User: The target is a bacterial helicase, possibly just one domain: MHTIDKNADGERRNIIYFDLETQKSAREVGGWSYVDRMKLAIAATFSTADQQYTTFQEADVERLINQLTKADLIVGFNLKGFDYVVLRPYTRINLWQLPTFDMLEHVRRTLGFRLSLDALAKETLRESKSADGLQSLRWWKAGKIDLVAEYCRKDVEITKRLYEYACQHGYLLFRGRDGRVRRVNTTSW

The starting nanobody, numbered sequentially along its chain: QVQLVESGGGLVQAGDSLRLSCAASGRTEDILASGWFRQALGKEREFVAVIYHDDGDTYYTDSVKGRFTISRDNAKNTVYLQMNSLKPEDTAVYYCARAVEYYGVGGILPDEYDYWGQGTQVTVSS

Predicted structure:
Amino acid sequence: MHTIDKNADGERRNIIYFDLETQKSAREVGGWSYVDRMKLAIAATFSTADQQYTTFQEADVERLINQLTKADLIVGFNLKGFDYVVLRPYTRINLWQLPTFDMLEHVRRTLGFRLSLDALAKETLRESKSADGLQSLRWWKAGKIDLVAEYCRKDVEITKRLYEYACQHGYLLFRGRDGRVRRVNTTSW
Amino acid sequence: QVQLVESGGGLVQAGDSLRLSCAASGRTEDILASGWFRQALGKEREFVAVIYHDDGDTYYTDSVKGRFTISRDNAKNTVYLQMNSLKPEDTAVYYCARAVEYYGVGGILPDEYDYWGQGTQVTVSS
């Protein structure tokens, strides 16, 4: 969904790229049915109107949600299935009504199966993530908040770069089950 | 620490049905995806089907769409592969697999799976 750079009021269009990390794992909360019990550790956003990254801790969650509600578009990866579920206990706002481009949702619709953010980044951007979500949890539990924030901001950067690449080129790259590099069509983005 | 045990393989005739089971033991509450793979003699292991534990969505390789169904029974901690209208080309050792990794699971590549069963032979004669 690549739209004009200004919203209906003539202001600069604000796309918010968004990701978060949790305090608890699926194991700790009793399974993937209980994502809303995981609690926010760190969230990160990038605002195109401000050209700025912002980091939020749990105490800042009201400011995070305020930023999301003012966005012209929120872009992320599995927001509808994960991040909004994590945030749901913190607000009365129906986050699923916000203008959202969930990259995983679109990839699944096109291919019929999921791809990880890392799988797309490896082939499209030639980037590998230096850590995973379990490492982020270990850092959180060790009190290494700055490492969790850096990891979260990196995921937002990767999300932004993938979305921009898809809008510019009309595809993203991944390695298929036959070992060959394949495309997911993103011309409708 | 998850252990997987497949059952239900055997010798059948073309057109028959067979149901494979994959029972899991151990700490399973963080499993995000369960898959079935198969390996025919002289060929590489190939993806058959996946079910995602967070939303229940499924995906199948093209050659089995409409004939095979993957499903879960949470109470029994078991994943099934219902195989209908079997063909000789379905002959293979079938493996179940489970993955816990949140962002490492697309579900179609063997390297994405953390736990594997021992395999069960399915032989379809013409």
């Amino acid at each position: 969904m690549h739209t004009i750079d200004k919203n209906a009021d003539g202001e600069r269009r604000n796309i918010i790229y968004f990701d978060l990390e949790t305090q608890k794992s699926a194991r700790e909360v009793g399974g993937w049915s209980y994502v809303d019990r995981m609690k926010l550790a760190i969230a990160a956003t990038f605002s195109t109107a401000d050209q700025q990254y912002t980091t939020f801790q749990e105490a800042d969650v009201e400011r995070l949600i305020n930023q999301l509600t003012k966005a012209d578009l929120i872009v992320g990866f599995n927001l509808k299935g994960f991040d909004y579920v994590v945030l749901r206990p913190y607000t009365r706002i129906n986050l699923w009504q916000l203008p959202t481009f969930d990259m995983l949702e679109h990839v699944r619709r096109t291919l019929g199966f999921r791809l990880s953010l890392d799988a797309l980044a490896k082939e499209t951007l030639r980037e590998s993530k230096s850590a995973d979500g379990l490492q982020s949890l270990r850092w959180w539990k060790a009190g290494k908040i700055d490492l969790v924030a850096e990891y979260c901001r990196k995921d937002v950067e990767i999300t932004k770069r993938l979305y921009e690449y898809a809008c510019q080129h009309g595809y993203l790259l991944f390695r298929g089950r036959d070992g060959r590099v394949r495309r997911v069509n993103t011309t409708s983005w | 620490q998850v252990q997987l045990v497949e059952s239900g393989g055997g010798l059948v005739q073309a057109g028959d049905s067979l149901r494979l089971s994959c029972a899991a033991s151990g700490r399973t509450e963080d499993i995000l995806a369960s898959g079935w793979f198969r390996q025919a003699l002289g060929k590489e292991r190939e993806f058959v089907a996946v079910i995602y534990h967070d939303d229940g969505d499924t995906y199948y390789t093209d050659s089995v769409k409409g004939r095979f169904t993957i499903s879960r029974d949470n109470a029994k901690n078991t994943v099934y592969l219902q195989m209908n209208s079997l063909k000789p080309e379905d002959t293979a050792v079938y493996y179940c697999a489970r993955a816990v990794e949140y962002y490492g699971v697309g579900g179609i590549l063997p390297d994405e799976y953390d736990y594997w069963g021992q395999g069960t032979q399915v032989t379809v004669s013409s």

Where does it sit?

Model: Structures and binding effects here are all computed, not measured. CDR1 lies against the target's Arg27, Gly30 and Trp32. In CDR2, Asp54, Asp55 and Asp57 form salt bridges with a basic patch, target Arg108 and Arg114. CDR3 reaches target Trp32, Phe113 and Arg177. This design is the first reference; every change is made in the binder and compared with the current reference.

User: What happens with tyrosine in place of Leu32 and phenylalanine in place of Tyr52?

Model: The modelled interaction gets weaker. Tyr32 still rests on target Trp32 and adds a hydrogen bond to target Arg114, which Phe52 also touches. Tyr59 and Tyr102 gain packing too, so the contacts don't explain the decline.

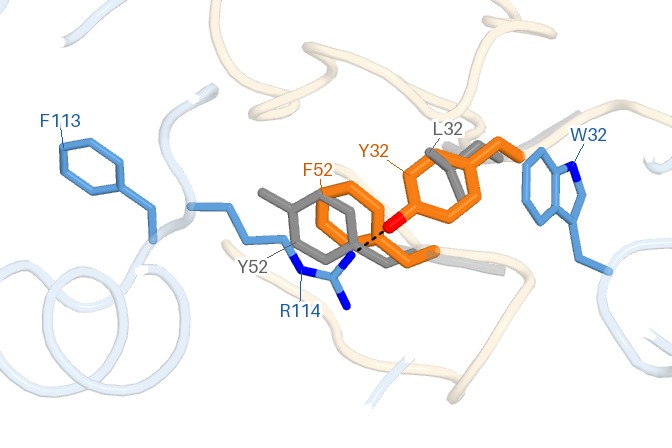
Tyr32 and Phe52 near target Trp32, Phe113 and Arg114, with old side chains gray, new ones orange and target residues blue. In every panel, a dashed line is a polar contact in that particular model; a bond that most other predictions lack is treated as absent in the text.

User: And aspartate in place of Gly106?

Model: Predicted affinity is much lower. This CDR3 glycine only grazes target Arg114 and Leu115, whereas aspartate presses against Leu115. A charge probably suits that hydrophobic neighbour poorly, and the loop may need glycine's flexibility.

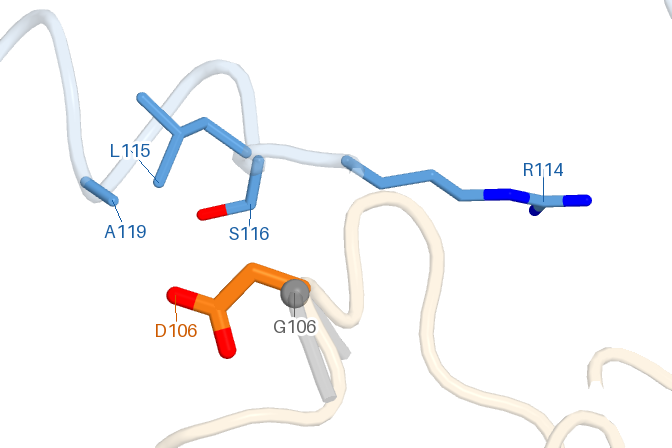
Aspartate in place of Gly106, with target Arg114, Leu115 and Ser116.

User: Methionine in place of Tyr102, with leucine in place of Val105?

Model: The modelled interface improves, and this variant becomes the reference. Met102 gives up tyrosine's contacts with target Trp32, Phe82 and Asn78, and Ile31 loses its backbone hydrogen bond to that tryptophan. But where Val105 hardly reached target Arg114, leucine nestles among target Phe113, Leu115, Phe174, Gly176 and Arg177. Filling this largely hydrophobic patch plausibly helps, though neither change is tested alone.

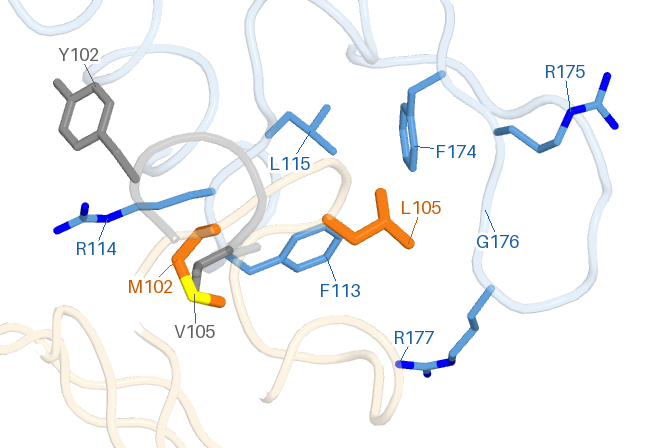
Leu105 and Met102 with target Phe113, Leu115, Phe174 and Arg177, the old binder laid onto the new pose.

User: Leucine in place of Tyr59, and tyrosine in place of Val100?

Model: This variant is expected to be a weaker binder. Tyr59 covers target Gly112 and Phe113, while leucine reaches only Phe113. Either residue at 100 just brushes target Trp32. Asp30 also loses its salt bridge to target Arg27, and Asp57 its packing on target Arg108, so the cause may be shared.

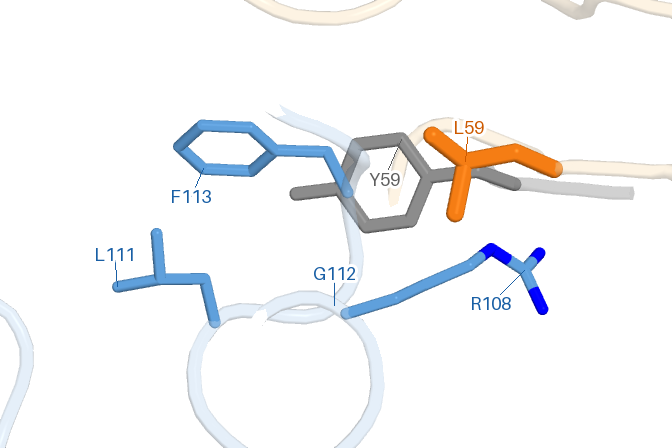
Leucine in place of Tyr59, with target Arg108, Gly112 and Phe113.

User: Methionine in place of Leu32, and asparagine in place of Tyr59?

Model: The modelled interface deteriorates sharply. Methionine keeps leucine's contact with target Trp32, but Asn59 retains only target Phe113 and loses Gly112. A flat ring may cover that exposed backbone better, although methionine could contribute to the loss.

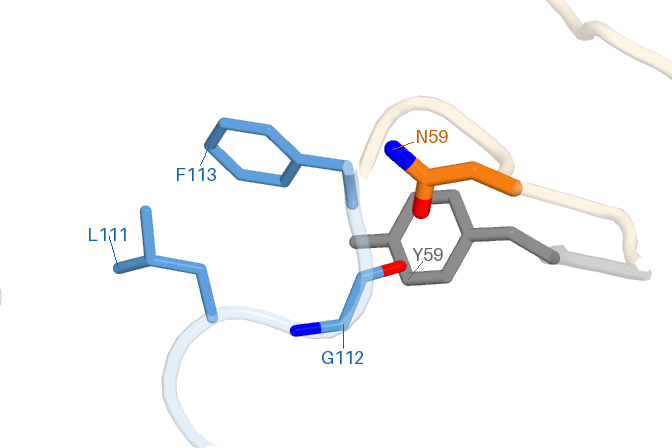
Asparagine in place of Tyr59, with target Leu111, Gly112 and Phe113.

User: What about phenylalanine in place of Tyr52 alone?

Model: Predicted affinity is much lower. Both rings lie against target Arg114, so the contacts offer no explanation. Only the hydroxyl is removed, suggesting that its polarity or extra reach matters.

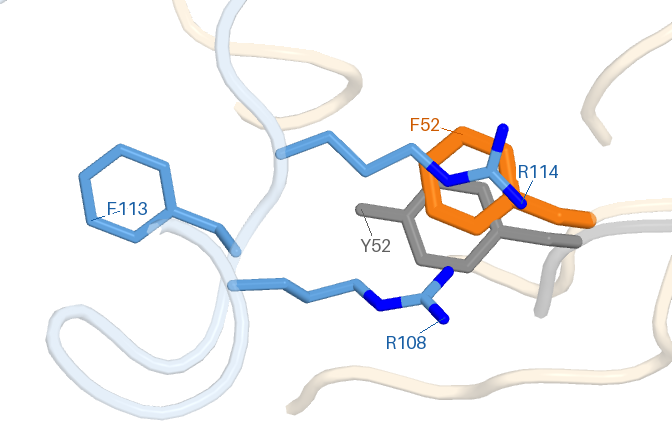
Phenylalanine in place of Tyr52, with target Arg108, Phe113 and Arg114.

User: Leucine in place of Ile108?

Model: The change is predicted to be advantageous, and it joins Met102 and Leu105 in the reference. Isoleucine touches target Phe113; leucine keeps that contact and also meets target Arg177. Branching farther from the backbone probably lets the same bulk reach the arginine.

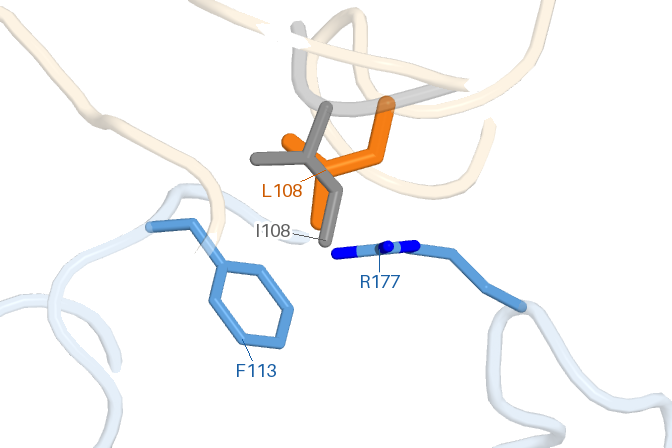
Leucine in place of Ile108, with target Phe113 and Arg177.

User: Serine in place of Asp30, with tryptophan in place of Tyr59?

Model: A much weaker binder is expected. Asp30 normally rests on target Ala26 and Arg27, with a backbone hydrogen bond to target Trp32, while Tyr59 covers target Gly112 and Phe113. The variant cannot be placed reliably, so its contacts are unknown.

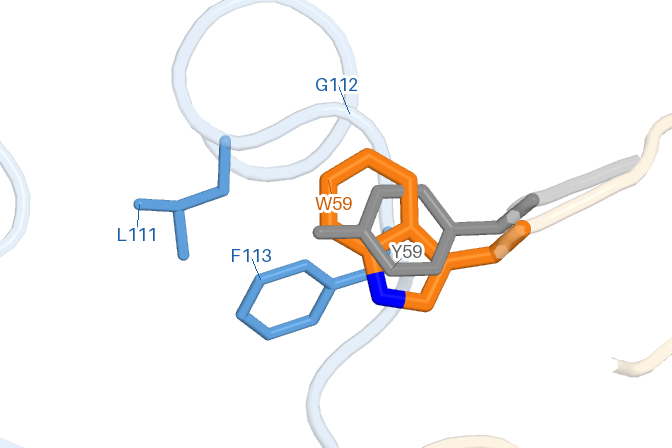
Tryptophan in place of Tyr59, with target Leu111, Gly112 and Phe113.

User: Lysine in place of Ile31, and aspartate in place of Tyr52?

Model: The pair is predicted to be severely damaging, and the binding position becomes uncertain. Ile31 only skims target Trp32, whereas Tyr52 lies against target Arg114. Losing that ring, or adding positive charge near an arginine-rich site, could be responsible.

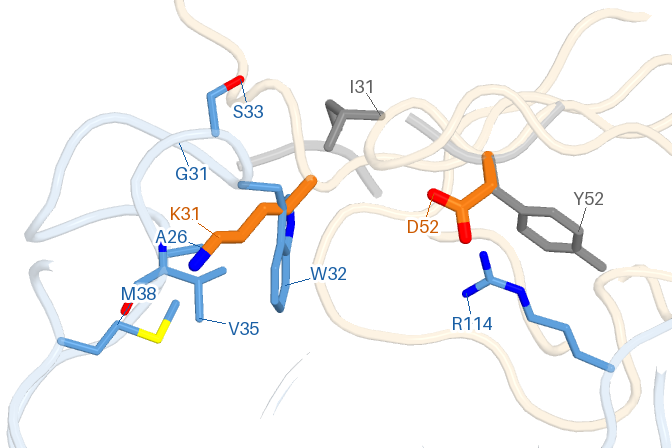
Asp52 and Lys31 with target Trp32 and Arg114, the variant laid onto the earlier design's pose.

User: And phenylalanine in place of Tyr52, now that Leu108 is present?

Model: Again the modelled interaction gets much weaker. The ring still meets target Arg114, so that contact alone seems insufficient.

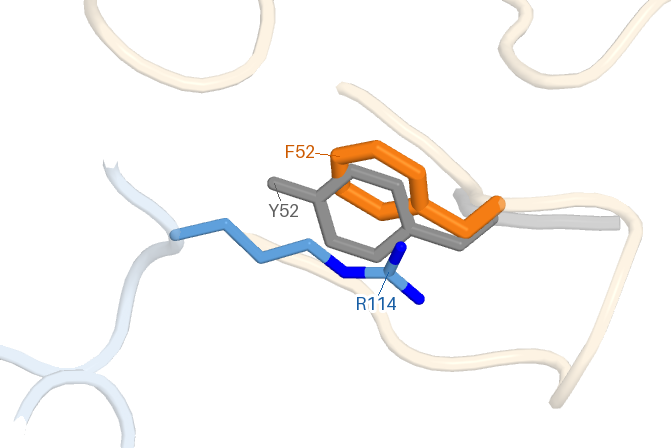
Phenylalanine in place of Tyr52, beside target Arg114.

User: Tryptophan in place of Tyr52?

Model: This is predicted to be tolerated, without displacing the reference. Tryptophan also lies against target Arg114, and Met102 gains contacts with that arginine and target Leu104. Like tyrosine, tryptophan is larger than phenylalanine and can donate a hydrogen bond; either property might matter.

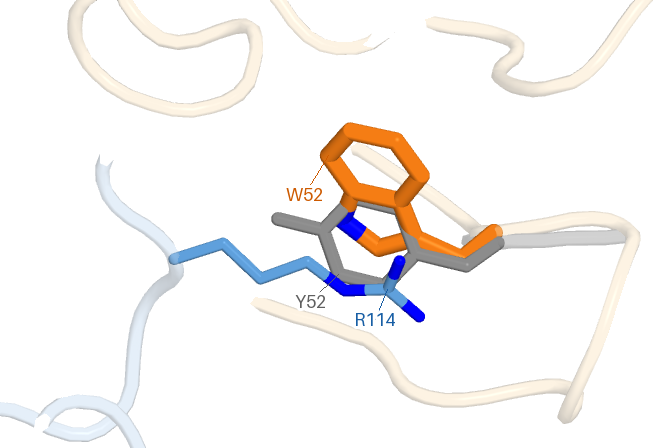
Tryptophan in place of Tyr52, beside target Arg114.

User: Tryptophan in place of Asp55, with proline in place of Leu109?

Model: Predicted affinity is far lower, and no dependable pose emerges. Asp55 pairs with target Arg108 and Arg114, and Leu109 leans on target Arg177. Tryptophan removes the charge and proline constrains the backbone, but their effects can't be separated.

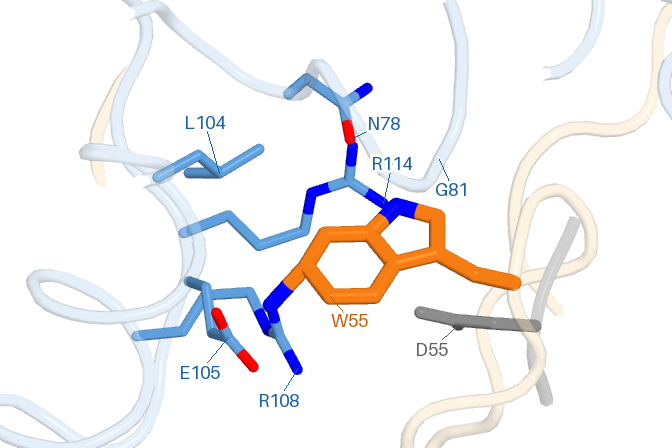
Tryptophan in place of Asp55, with target Glu105, Arg108 and Arg114.

User: Glutamate in place of Asp30?

Model: Predicted affinity is about the same, so Asp30 stays. Glutamate keeps the backbone hydrogen bond to target Trp32 and forms a salt bridge with target Arg27, but loses target Ala26. The trade appears even.

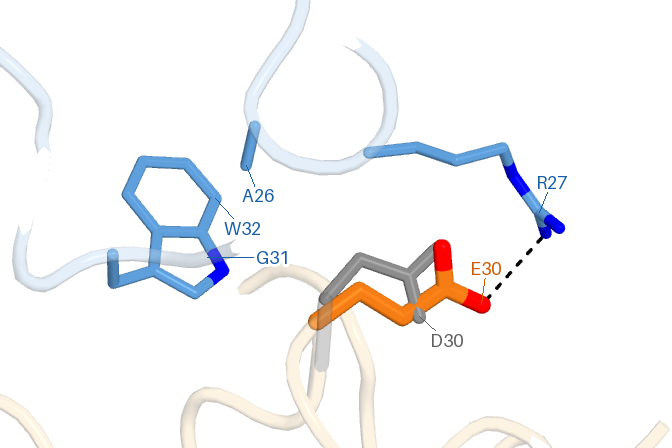
Glutamate in place of Asp30, with target Ala26, Arg27 and Trp32.

User: Threonine in place of the binder's Arg27?

Model: The modelled interaction is essentially unchanged, as is the reference. The binder's arginine touches the target's own Arg27 despite their like charges; threonine makes no lasting contact. Lost packing may offset the relieved repulsion.

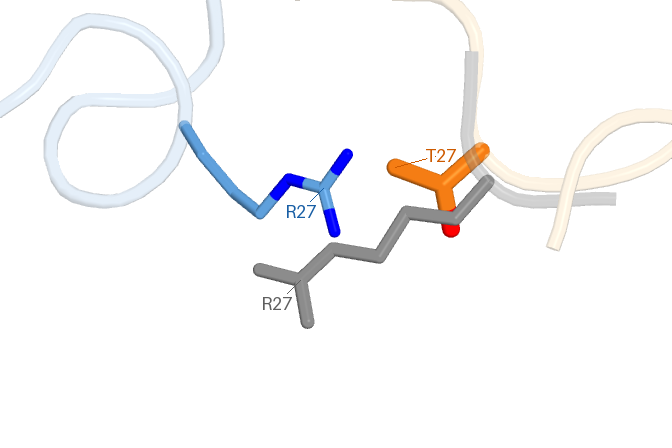
Threonine in place of binder Arg27, with target Arg27.

User: Glutamine in place of Tyr115?

Model: It is predicted to be neutral and isn't carried forward. Neither side chain at this CDR3 position engages the target consistently, which probably explains the indifference.

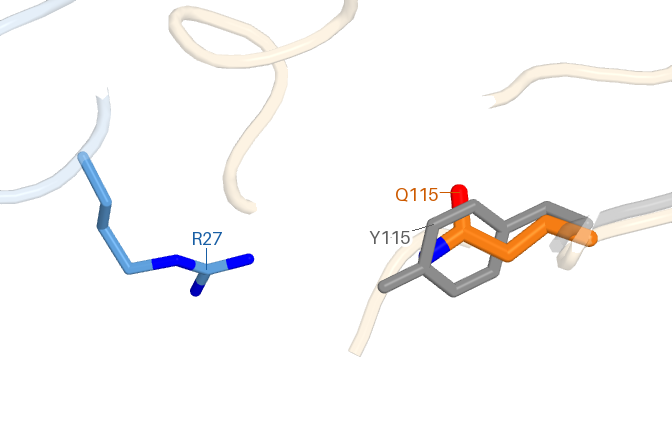
Glutamine in place of Tyr115, with target Arg27.

User: Phenylalanine in place of Tyr103, and isoleucine in place of Leu108?

Model: The modelled interface deteriorates greatly. Tyr103 grazes target Ser116, while phenylalanine meets target Asp132, and Glu101 no longer sits close to that like charge. Ile108 keeps target Phe113 but loses Arg177. Undoing the earlier gain at 108 likely contributes; phenylalanine's share is unknown.

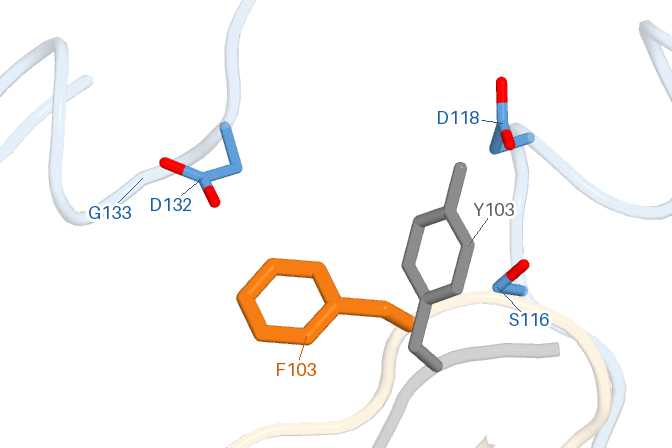
Phenylalanine in place of Tyr103, with target Ser116 and Asp132.

User: Asparagine in place of Asp55, and aspartate in place of Tyr59?

Model: This variant is expected to be a far weaker binder. The pose shifts, and Asn55 swaps salt bridges with target Arg108 and Arg114 for a hydrogen bond to Arg114. Asp59 pairs with Arg108 and touches target Phe113, but loses Gly112. Relocating the charge apparently can't replace the original arrangement.

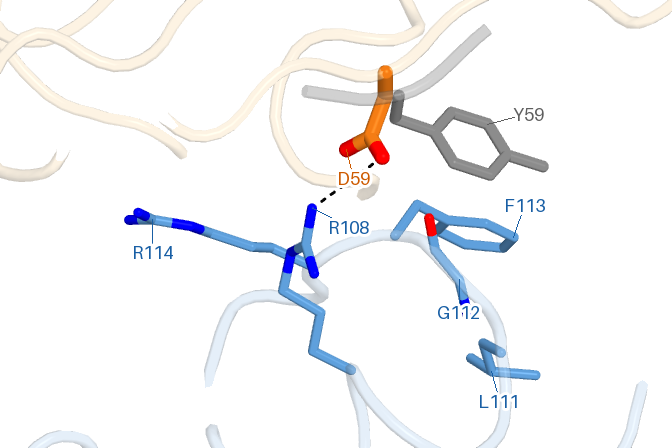
Aspartate in place of Tyr59, with target Arg108, Gly112 and Phe113.

User: Serine in place of Leu109?

Model: The modelled interaction gets much weaker. Leucine rests on target Arg177, which serine scarcely reaches, and a new contact between Glu29 and target Gly31 doesn't compensate. Arginine's long stem probably favors a sizeable nonpolar partner.

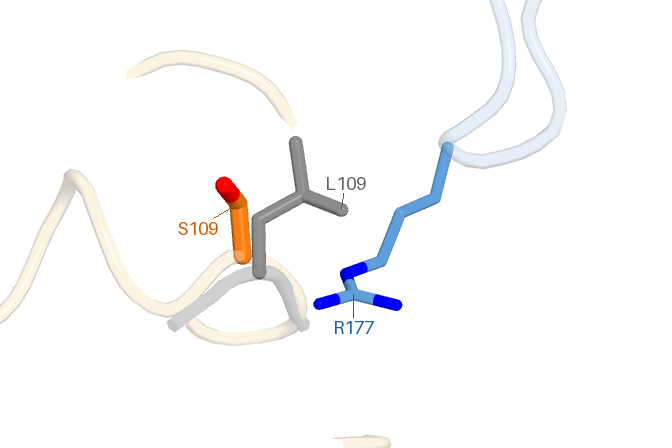
Serine in place of Leu109, beside target Arg177.

User: Which design comes out best overall?

Model: The one carrying Met102, Leu105 and Leu108, with a confidently modelled interface and much higher predicted affinity than the start: QVQLVESGGGLVQAGDSLRLSCAASGRTEDILASGWFRQALGKEREFVAVIYHDDGDTYYTDSVKGRFTISRDNAKNTVYLQMNSLKPEDTAVYYCARAVEMYGLGGLLPDEYDYWGQGTQVTVSS

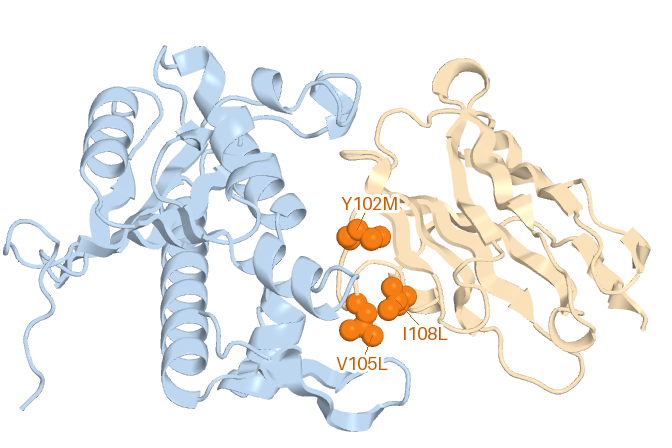
The final complex, target pale blue and binder pale orange, with side chains that differ from the start as orange spheres.

User: What does this target want from a binder?

Model: The predictions favor nonpolar CDR3 side chains around target Phe113, Leu115, Phe174 and Arg177: leucine at 108 and 109, and at 105, where it was tested together with Met102. They favor glycine at 106, whose backbone, like Gly104's, hydrogen-bonds to the target's 114–116 stretch.

In CDR2, the best model keeps aspartates at 54, 55 and 57 against target Arg108 and Arg114. Position 52 suits tyrosine or tryptophan. Tyrosine looks preferable at 59, although its replacements always came with another change. In CDR1, Leu32 rests on target Trp32, and either acid serves at 30. Binder positions 27 and 115 appear permissive.

The predictions argue against phenylalanine at 52, aspartate at 106, isoleucine at 108, serine at 109 and, less certainly, removing Asp55's charge.